# Mutating a nanobody against a DUF721 domain-containing protein

The target is a DUF721 domain-containing protein from a Planctomycetota bacterium.

Target sequence: MGDPTRAGDLLKGIIREVKAESRRGDLVDALEQVLGEQQSTHCTVRGFRSGKLVVEVDSSPLYAELSGFRREEIRERMNEILTKRKVASITFRMGGTGHV

Starting nanobody, numbered sequentially like the target: EVQLVESGGGLVQPGGSLRLSCAASGRTFSINLMAWFRQAPGQEREFVAGINLYRDKTLYADSVRGRFTNSRDNSKNTLYLQMNSLRAEDTAVYYCAADEGIRLGPYFLASHFKYWGQGTLVTVSS

Folding the sequences together gives this model.
Amino acid sequence: MGDPTRAGDLLKGIIREVKAESRRGDLVDALEQVLGEQQSTHCTVRGFRSGKLVVEVDSSPLYAELSGFRREEIRERMNEILTKRKVASITFRMGGTGHV
Amino acid sequence: EVQLVESGGGLVQPGGSLRLSCAASGRTFSINLMAWFRQAPGQEREFVAGINLYRDKTLYADSVRGRFTNSRDNSKNTLYLQMNSLRAEDTAVYYCAADEGIRLGPYFLASHFKYWGQGTLVTVSS
């Protein structure tokens, strides 16, 4: 089943017009698919540069789970979904602390 | 890197309407979240309305749902807040906020926003 127009529509606007090839939308879609809706509600993608994905997490128990046990699983599963680029590493951070 | 300037505040009668604008300049291509917050005298800043540009989805605080409409003009890097059926309790300084992160969840908190405008005053009074 091909993707509907969902990802393309989400890339419109201020950021999308300049960064069409960045495909930040596909990174977020892949991460959501791996984490599921409940865990995703606690996450913010802060950046993706040189294959390094930075994700802020606003739940301490979830942060411990993702950063301690699931980092490589998440990376690998995202890369199975992503078709044009790969995530080389994921950094998880607690929200509101050290996020700059 | 990103500057936000609000405009459109003023004095309006109860039941009236007002349209706020937030013009973004600078490195706006990196912005994925935009929102309006407000702060009344003696109160903490509270969320009003926000948009996840990645999701093309707008969220509203319960207190304004049905009365306020968030919208944007991509060609002008501008976020609008159409405020209808204004009430005295809507009196506040309204702030525009923006951030480079892409939220995966449905909640917008002030801590999620790096960039803030200086605010525009809305007064609802007879």

All structures and binding outcomes here are predictions, with no experimental measurements behind them.

## Trial 1: p.Ile31Met, p.Glu100Ile and p.Arg103Thr

The combination of p.Ile31Met, p.Glu100Ile and p.Arg103Thr is predicted to bind more weakly than the starting design, which remains the parent. Neither Ile31 in the binder's CDR1 loop nor Glu100 in CDR3 holds a consistent target contact. Arg103, also in CDR3, hydrogen-bonds to the target's Thr44 and Thr41 backbone and forms a salt bridge with its Asp58. Short, neutral threonine probably cannot cover that span, but the variant has no reliable modelled position, and any of the three mutations could contribute.

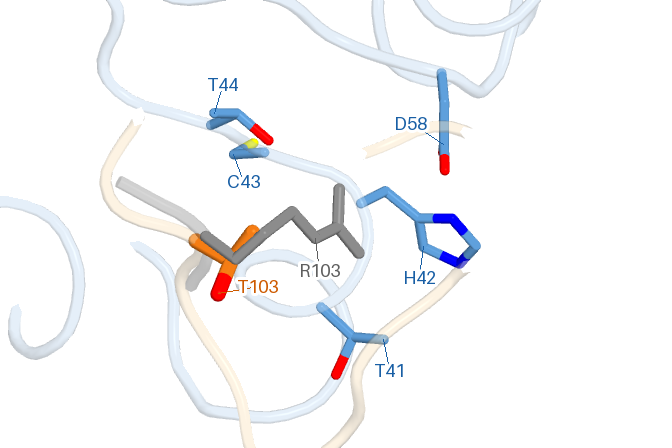
The p.Arg103Thr site, with the old side chain gray, the new one orange, and target residues Thr41, His42, Cys43, Thr44 and Asp58 blue. Dashes in these pictures mark polar contacts in a single prediction; the text follows the consensus of the predictions, so the two can differ.

## Trial 2: p.Asp99Ile

With p.Asp99Ile, predicted affinity is lower than the parent's. Asp99 in CDR3 forms a salt bridge with Arg46 on a target strand. The variant cannot be placed reliably, but isoleucine has no charge to offer that arginine, so a lost ion pair is the likely cost.

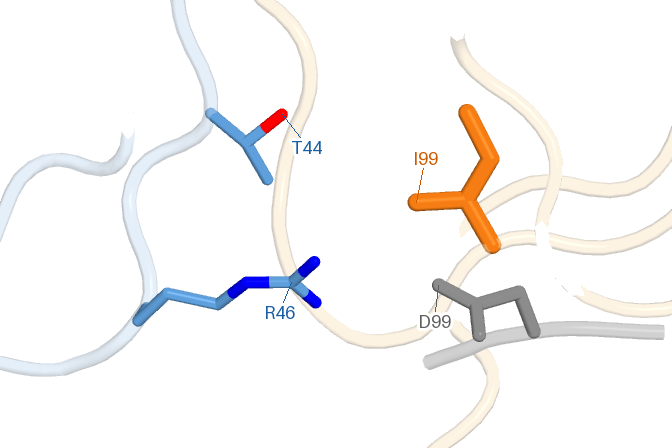
The p.Asp99Ile mutation beside target Thr44 and Arg46.

## Trial 3: p.Asp99Tyr

At the same position, p.Asp99Tyr underperforms the parent in silico. Its binding geometry is also uncertain. Tyrosine can hydrogen-bond or stack with an arginine such as target Arg46, yet apparently neither option replaces the salt bridge. Both substitutions suggest a preference for a small, negative side chain, and the binder keeps Asp99.

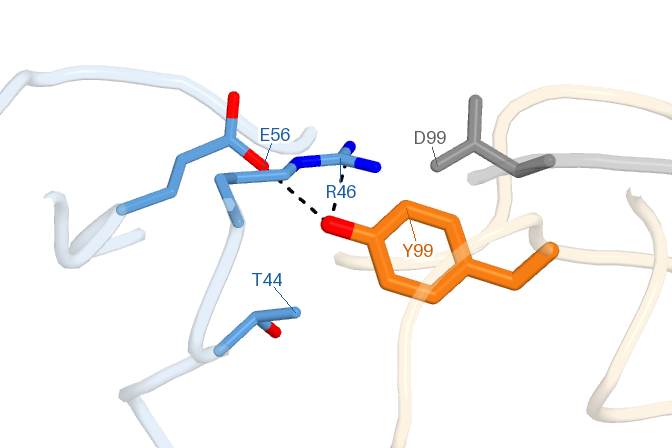
The p.Asp99Tyr mutation with target Thr44, Arg46 and Glu56.

## Trial 4: p.Thr58Leu, p.Tyr107Ser and p.Ser111Arg

The variant carrying p.Thr58Leu, p.Tyr107Ser and p.Ser111Arg is predicted to bind much more tightly and becomes the parent. Binder positions 58 in CDR2 and 107 in CDR3 make no persistent contact before or after. Ser111 in CDR3 has none either, but the longer, positive Arg111 pairs with target Asp58 and rests against target Gly96. That salt bridge is a tempting explanation. However, the nanobody also repositions, and the other two mutations could act through loop shape, so the gain belongs to the set.

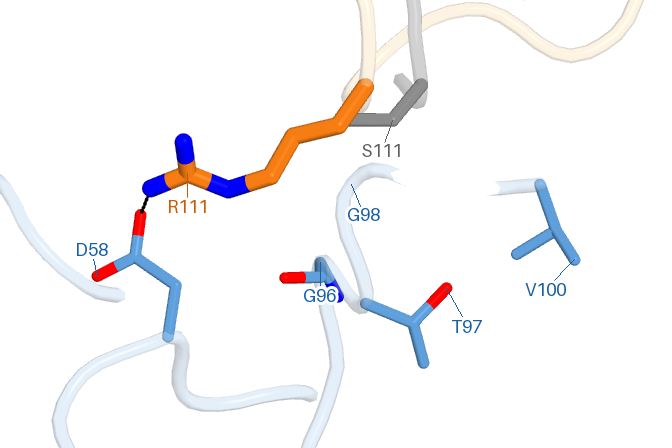
The p.Ser111Arg mutation near target Asp58, Gly96, Thr97, Gly98 and Val100.

## Trial 5: p.Ile102Val

Shortening a CDR3 side chain with p.Ile102Val is expected to hurt binding, and the parent stands. Ile102 lies against target Arg24 and Val28, while its backbone hydrogen-bonds to that of target Val45. Valine keeps the backbone bond and the Val28 contact but loses Arg24. The binder moves and its Gly105 backbone gains a hydrogen bond to target Glu32, which seemingly does not repay the reduced packing.

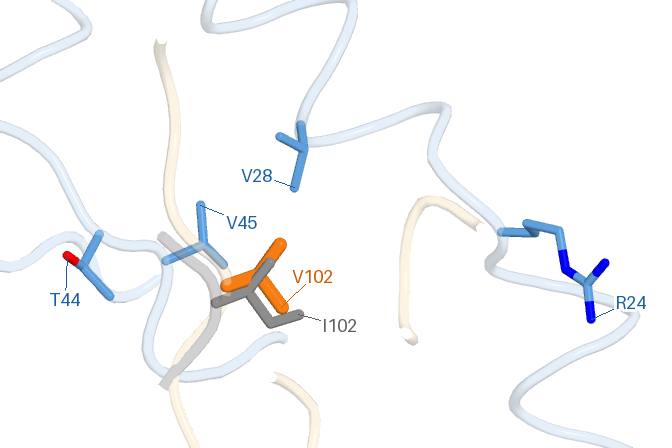
The p.Ile102Val mutation among target Arg24, Val28, Thr44 and Val45.

## Trial 6: p.Ile102Tyr and p.Arg103Gln

Together, p.Ile102Tyr and p.Arg103Gln are predicted to destabilize the complex, and neither is kept. Tyr102 retains isoleucine's contacts, adding a hydrogen bond to target Arg24 and packing with target Val45. Gln103 preserves the bonds to target Thr41 and Thr44 and adds one to the Cys43 backbone. In the adjusted complex, binder Leu104 also reaches target Val45, and binder Gly105 bonds to target Glu32. These gains do not explain the result: a richer set of contacts need not mean a better design.

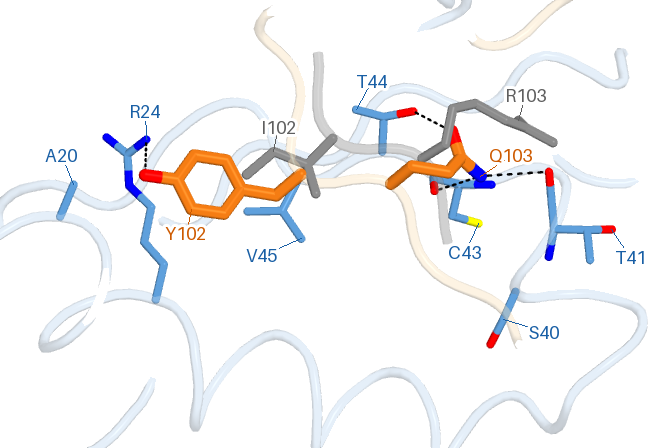
The p.Ile102Tyr and p.Arg103Gln mutations, with target residues including Arg24, Thr41, Cys43, Thr44 and Val45.

## Trial 7: p.Ile31Leu

The CDR1 mutation p.Ile31Leu leaves predicted affinity about the same, so the parent retains Ile31. Neither isomer engages the target consistently, which fits a neutral exchange of similar hydrophobic groups. The bond from binder Gly105 to target Glu32 appears again, without evident benefit.

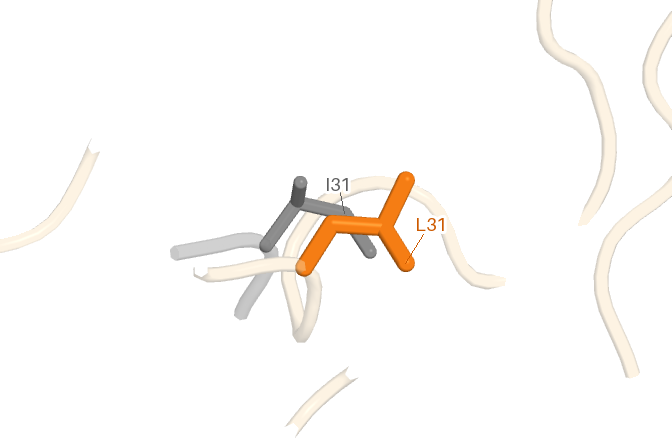
The p.Ile31Leu site, with no target residue near enough to draw.

## Trial 8: p.Phe29Val and p.Leu104Pro

With p.Phe29Val and p.Leu104Pro, predicted affinity is far lower, and both are dropped. Phe29 in CDR1 only grazes target Glu17. Leu104 in CDR3 nestles among the target's helical Val28, Leu31, Glu32 and Ser40 and its strand residue Cys43, with which it shares a backbone hydrogen bond. Proline lacks both leucine's reach and a backbone NH, making it the likelier cause. The mutations are not tested apart, though, and no dependable structure emerges.

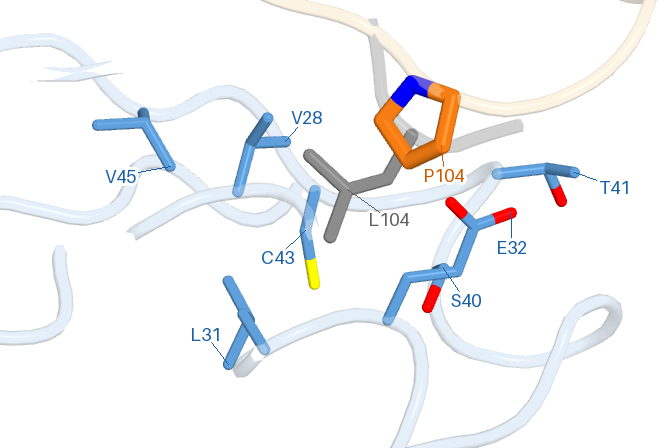
The p.Leu104Pro mutation, with target residues including Val28, Leu31, Glu32, Ser40 and Cys43.

## Trial 9: p.Arg55Lys, p.Arg103Ser and p.Leu104His

A design with p.Arg55Lys, p.Arg103Ser and p.Leu104His is predicted to bind far more weakly than the parent and is set aside. Arg55 in CDR2 forms salt bridges with the target's helical Asp29 and Glu32, and lysine at least preserves the charge. Serine may fall short of Arg103's target partners, Thr41 and Thr44, while histidine brings a polar ring to Leu104's largely hydrophobic site. The new contacts cannot be modelled with confidence, and the three effects cannot be separated.

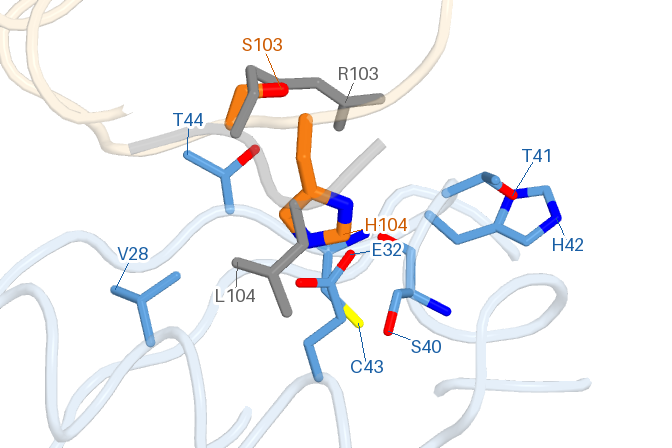
The p.Leu104His and p.Arg103Ser mutations laid onto the parent's pose, near target residues including Val28, Glu32, Thr41 and Thr44.

## Trial 10: p.Tyr54Ile and p.Gly101Ser

The pair p.Tyr54Ile and p.Gly101Ser underperforms heavily in silico, leaving the parent unchanged. Tyr54 in CDR2 covers target Arg24, Gly25 and Val28 and hydrogen-bonds to the Gly25 backbone. Isoleucine has neither its broad ring nor its hydroxyl. Gly101 in CDR3 skims the target strand from Thr44 to Arg46, where adding a side chain might crowd or constrain the loop. Either could matter, and the variant's placement is unresolved.

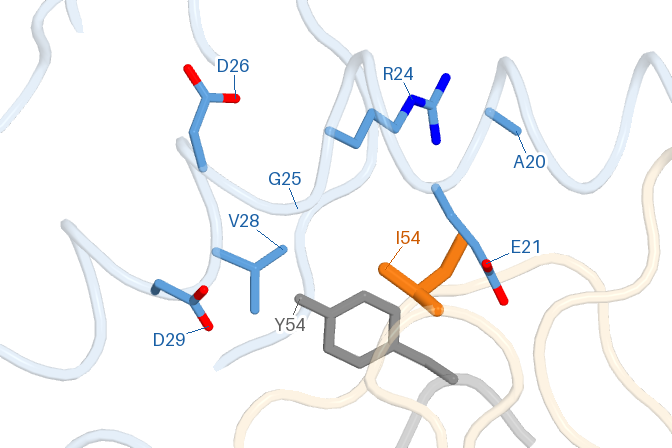
The p.Tyr54Ile mutation, with target residues including Arg24, Gly25, Val28 and Asp29.

## Trial 11: p.Asp99Tyr and p.Pro106Tyr

Combining p.Asp99Tyr with p.Pro106Tyr is predicted to destabilize the complex greatly, so neither carries forward. The first again removes the charged partner of target Arg46. Pro106 in CDR3 only brushes target Thr41, although its rigidity may shape the loop. The drop exceeds that in trial 3, but with a different parent and no trustworthy geometry, the difference cannot be assigned to Tyr106.

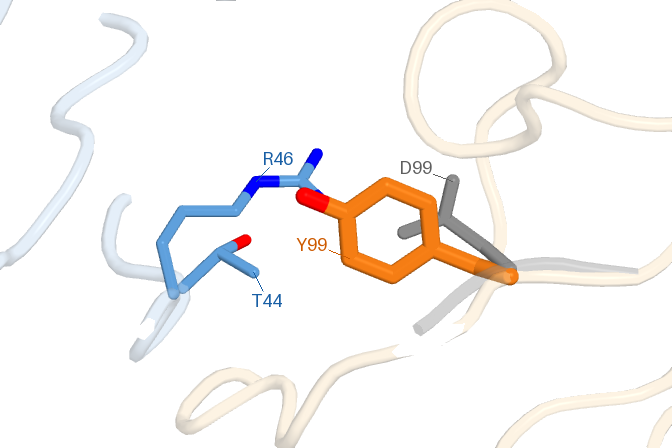
The p.Asp99Tyr mutation laid onto the parent's pose, beside target Thr44 and Arg46.

## Trial 12: p.Arg55His and p.Ile102Met

With p.Arg55His and p.Ile102Met, predicted affinity is higher, and both enter the parent. His55 gives up arginine's salt bridges to target Asp29 and Glu32. It instead lies against the target helix at Gly25, Val28 and Asp29, hydrogen-bonding to Asp29 and the Gly25 backbone.

Met102 keeps the contact with target Val28 and the backbone bond to Val45, while its side chain exchanges Arg24 for Val45. The nanobody resettles, and its Gly105 bonds to target Glu32. Flexible, unbranched methionine may fit between helix and strand better than branched isoleucine and valine or bulky tyrosine, though this trial cannot divide the credit.

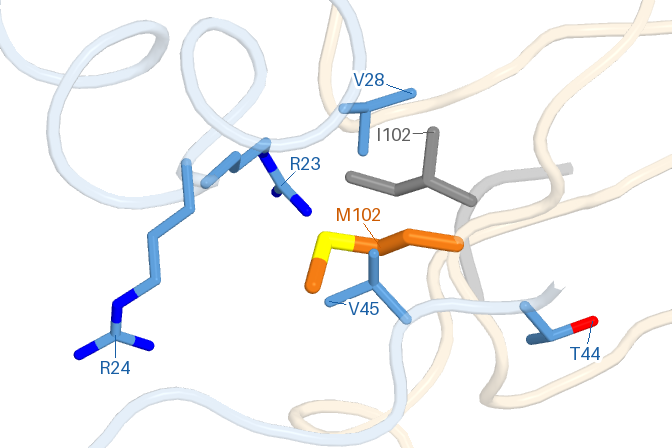
The p.Ile102Met mutation among target Arg23, Arg24, Val28, Thr44 and Val45.

## Trial 13: p.Arg111Tyr

The single mutation p.Arg111Tyr outperforms the parent in silico and is carried forward. Tyrosine trades the salt bridge with target Asp58 for a glancing contact, while binder Arg103 gains a hydrogen bond to the target's Cys43 backbone. The local contacts do not account for the improvement, which may be indirect. In this background, the design evidently does not depend on a salt bridge from position 111.

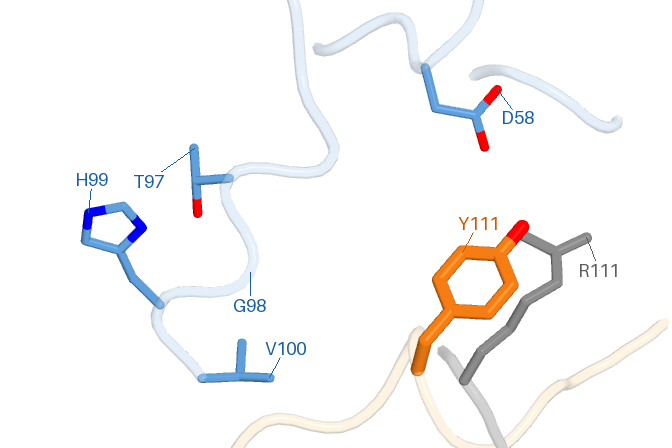
The p.Arg111Tyr mutation near target Asp58, Thr97, Gly98, His99 and Val100.

## Trial 14: p.Met102Ile and p.Tyr111Arg

The reversions p.Met102Ile and p.Tyr111Arg are expected to hurt binding substantially, and the parent is retained. Its Met102 now touches target Arg24, Val28 and Val45, and isoleucine loses the Val45 packing. As the binder moves, its His55 loses the bond to target Gly25, and its Gly105 the bond to target Glu32. Binder Arg111 and Arg103 both gain salt bridges to target Asp58, but these and other new contacts apparently cannot compensate.

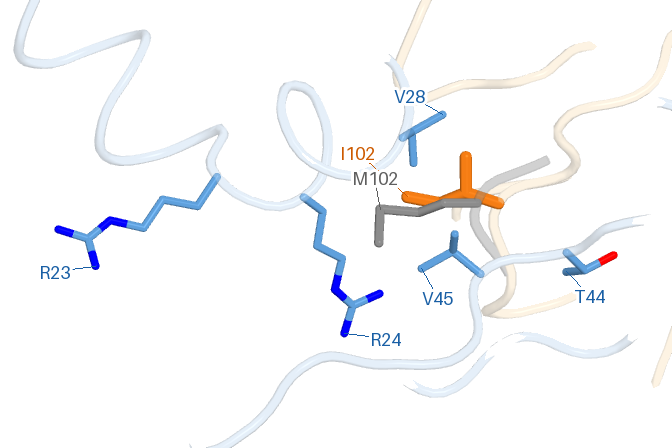
The p.Met102Ile mutation with target Arg23, Arg24, Val28, Thr44 and Val45.

## Trial 15: p.His55Arg and p.Met102Ile

Pairing p.His55Arg with p.Met102Ile gives a design predicted to bind much more weakly, so the parent stays. Arg55 recovers a salt bridge with target Glu32 but abandons histidine's contacts with Gly25, Val28 and Asp29. Ile102 again lacks side-chain contact with target Val45. In the altered arrangement, binder Arg103 no longer rests on target Thr44, and the Gly105 bond disappears. Ile102 is common to this loss and the preceding one, which is suggestive but does not isolate it.

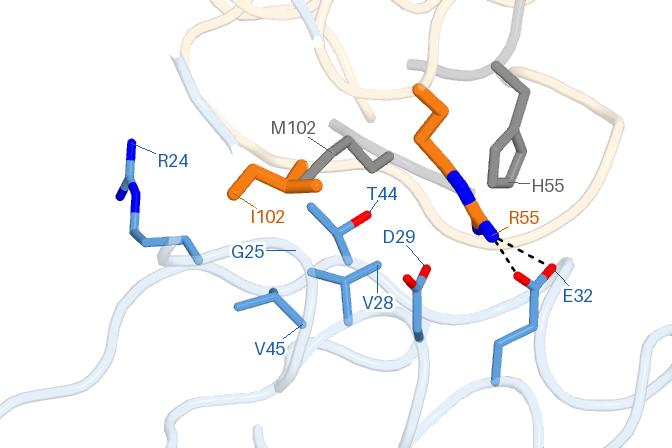
The p.Met102Ile and p.His55Arg mutations, with target residues including Gly25, Val28, Asp29, Glu32 and Val45.

## Trial 16: p.Pro106Asp and p.Tyr111Arg

With p.Pro106Asp and p.Tyr111Arg, predicted affinity is essentially unchanged, and the parent is kept. Asp106 loses proline's faint contacts with target Glu37 and Thr41. The binder readjusts, with Arg111 pairing with target Asp58 and leaning on target Thr97. Since tyrosine is favored over arginine in trial 13, Asp106 may offset the reversion, although the contacts do not show how.

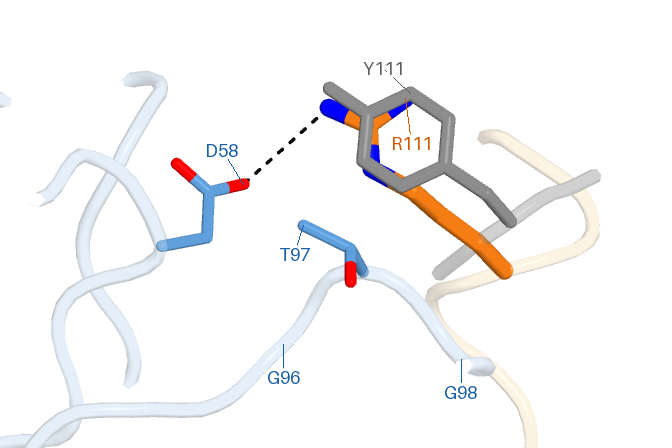
The p.Tyr111Arg mutation near target Asp58, Gly96, Thr97 and Gly98.

## Trial 17: p.Met102Ile, p.Pro106Asp and p.Tyr111Arg

The combination of p.Met102Ile, p.Pro106Asp and p.Tyr111Arg falls far below the parent in silico and is not adopted. It differs from the neutral variant in trial 16 only at position 102, isolating p.Met102Ile as costly in this background. Ile102 loses packing with target Val45, Asp106 has no lasting partner, and Arg111 lies against target Gly96.

The binder also reorients, and its His55 loses the hydrogen bonds to target Gly25 and Asp29 and the contact with Val28. New links from binder Tyr54 to target Asp29 and binder Arg103 to target Asp58 do not rescue the design. Methionine may therefore help both through its own packing and by keeping CDR2 seated on the helix.

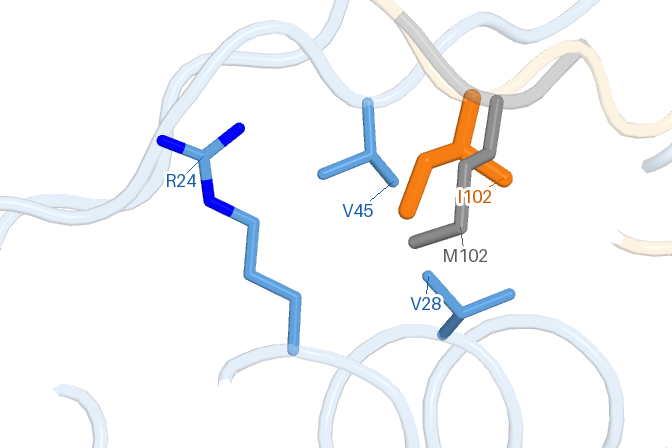
The p.Met102Ile site with the parent laid onto the new pose, beside target Arg24, Val28 and Val45.

## The resulting design

The best design overall comes from trial 13 and carries p.Arg55His, p.Thr58Leu, p.Ile102Met, p.Tyr107Ser and p.Ser111Tyr. It is predicted to bind far more tightly than the start, and its interface is modelled with moderate confidence.

Final sequence: EVQLVESGGGLVQPGGSLRLSCAASGRTFSINLMAWFRQAPGQEREFVAGINLYHDKLLYADSVRGRFTNSRDNSKNTLYLQMNSLRAEDTAVYYCAADEGMRLGPSFLAYHFKYWGQGTLVTVSS

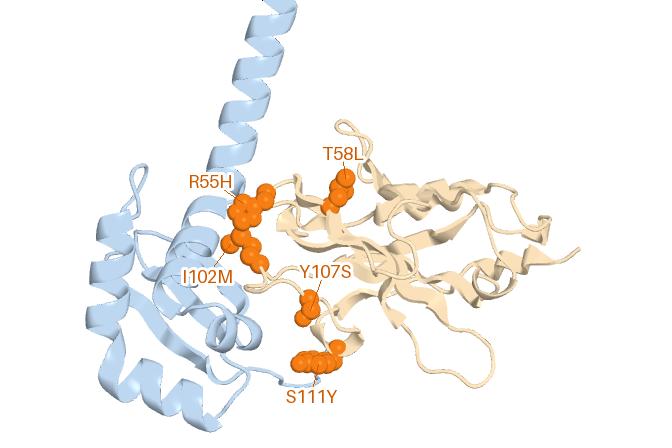
The whole final complex, with the target pale blue, the binder pale orange, and side chains that differ from the start as orange spheres.

## What this target wants from a binder

The predictions favor a CDR3 that bonds backbone to backbone with the target strand at Cys43 and Val45 while setting hydrophobic side chains against the adjacent helix. Flexible methionine at binder position 102 has the clearest support, and leucine at 104 fills the neighboring site. They also favor an acidic residue at binder position 99 facing target Arg46 and, on evidence from combined mutations only, arginine at 103 to hydrogen-bond with target Thr41, Cys43 and Thr44.

In CDR2, the favored design uses rings: Tyr54 against target Arg23 and Val28, and His55 bonding to target Gly25 and Asp29, although neither is mutated alone. Binder Ile31, Asn32 and Leu53 also meet target Arg23 in the final model. Tyrosine is preferred over arginine at binder position 111 when that is the only change.

The predictions argue against isoleucine or tyrosine at binder position 99 and isoleucine or valine at 102. Less certainly, they disfavor proline or histidine at 104, shorter side chains at 103, and replacing Tyr54 and Gly101 together. Added salt bridges to target Asp58 or Glu32 do not appear to make up for a poorer fit around its Val28 and Val45.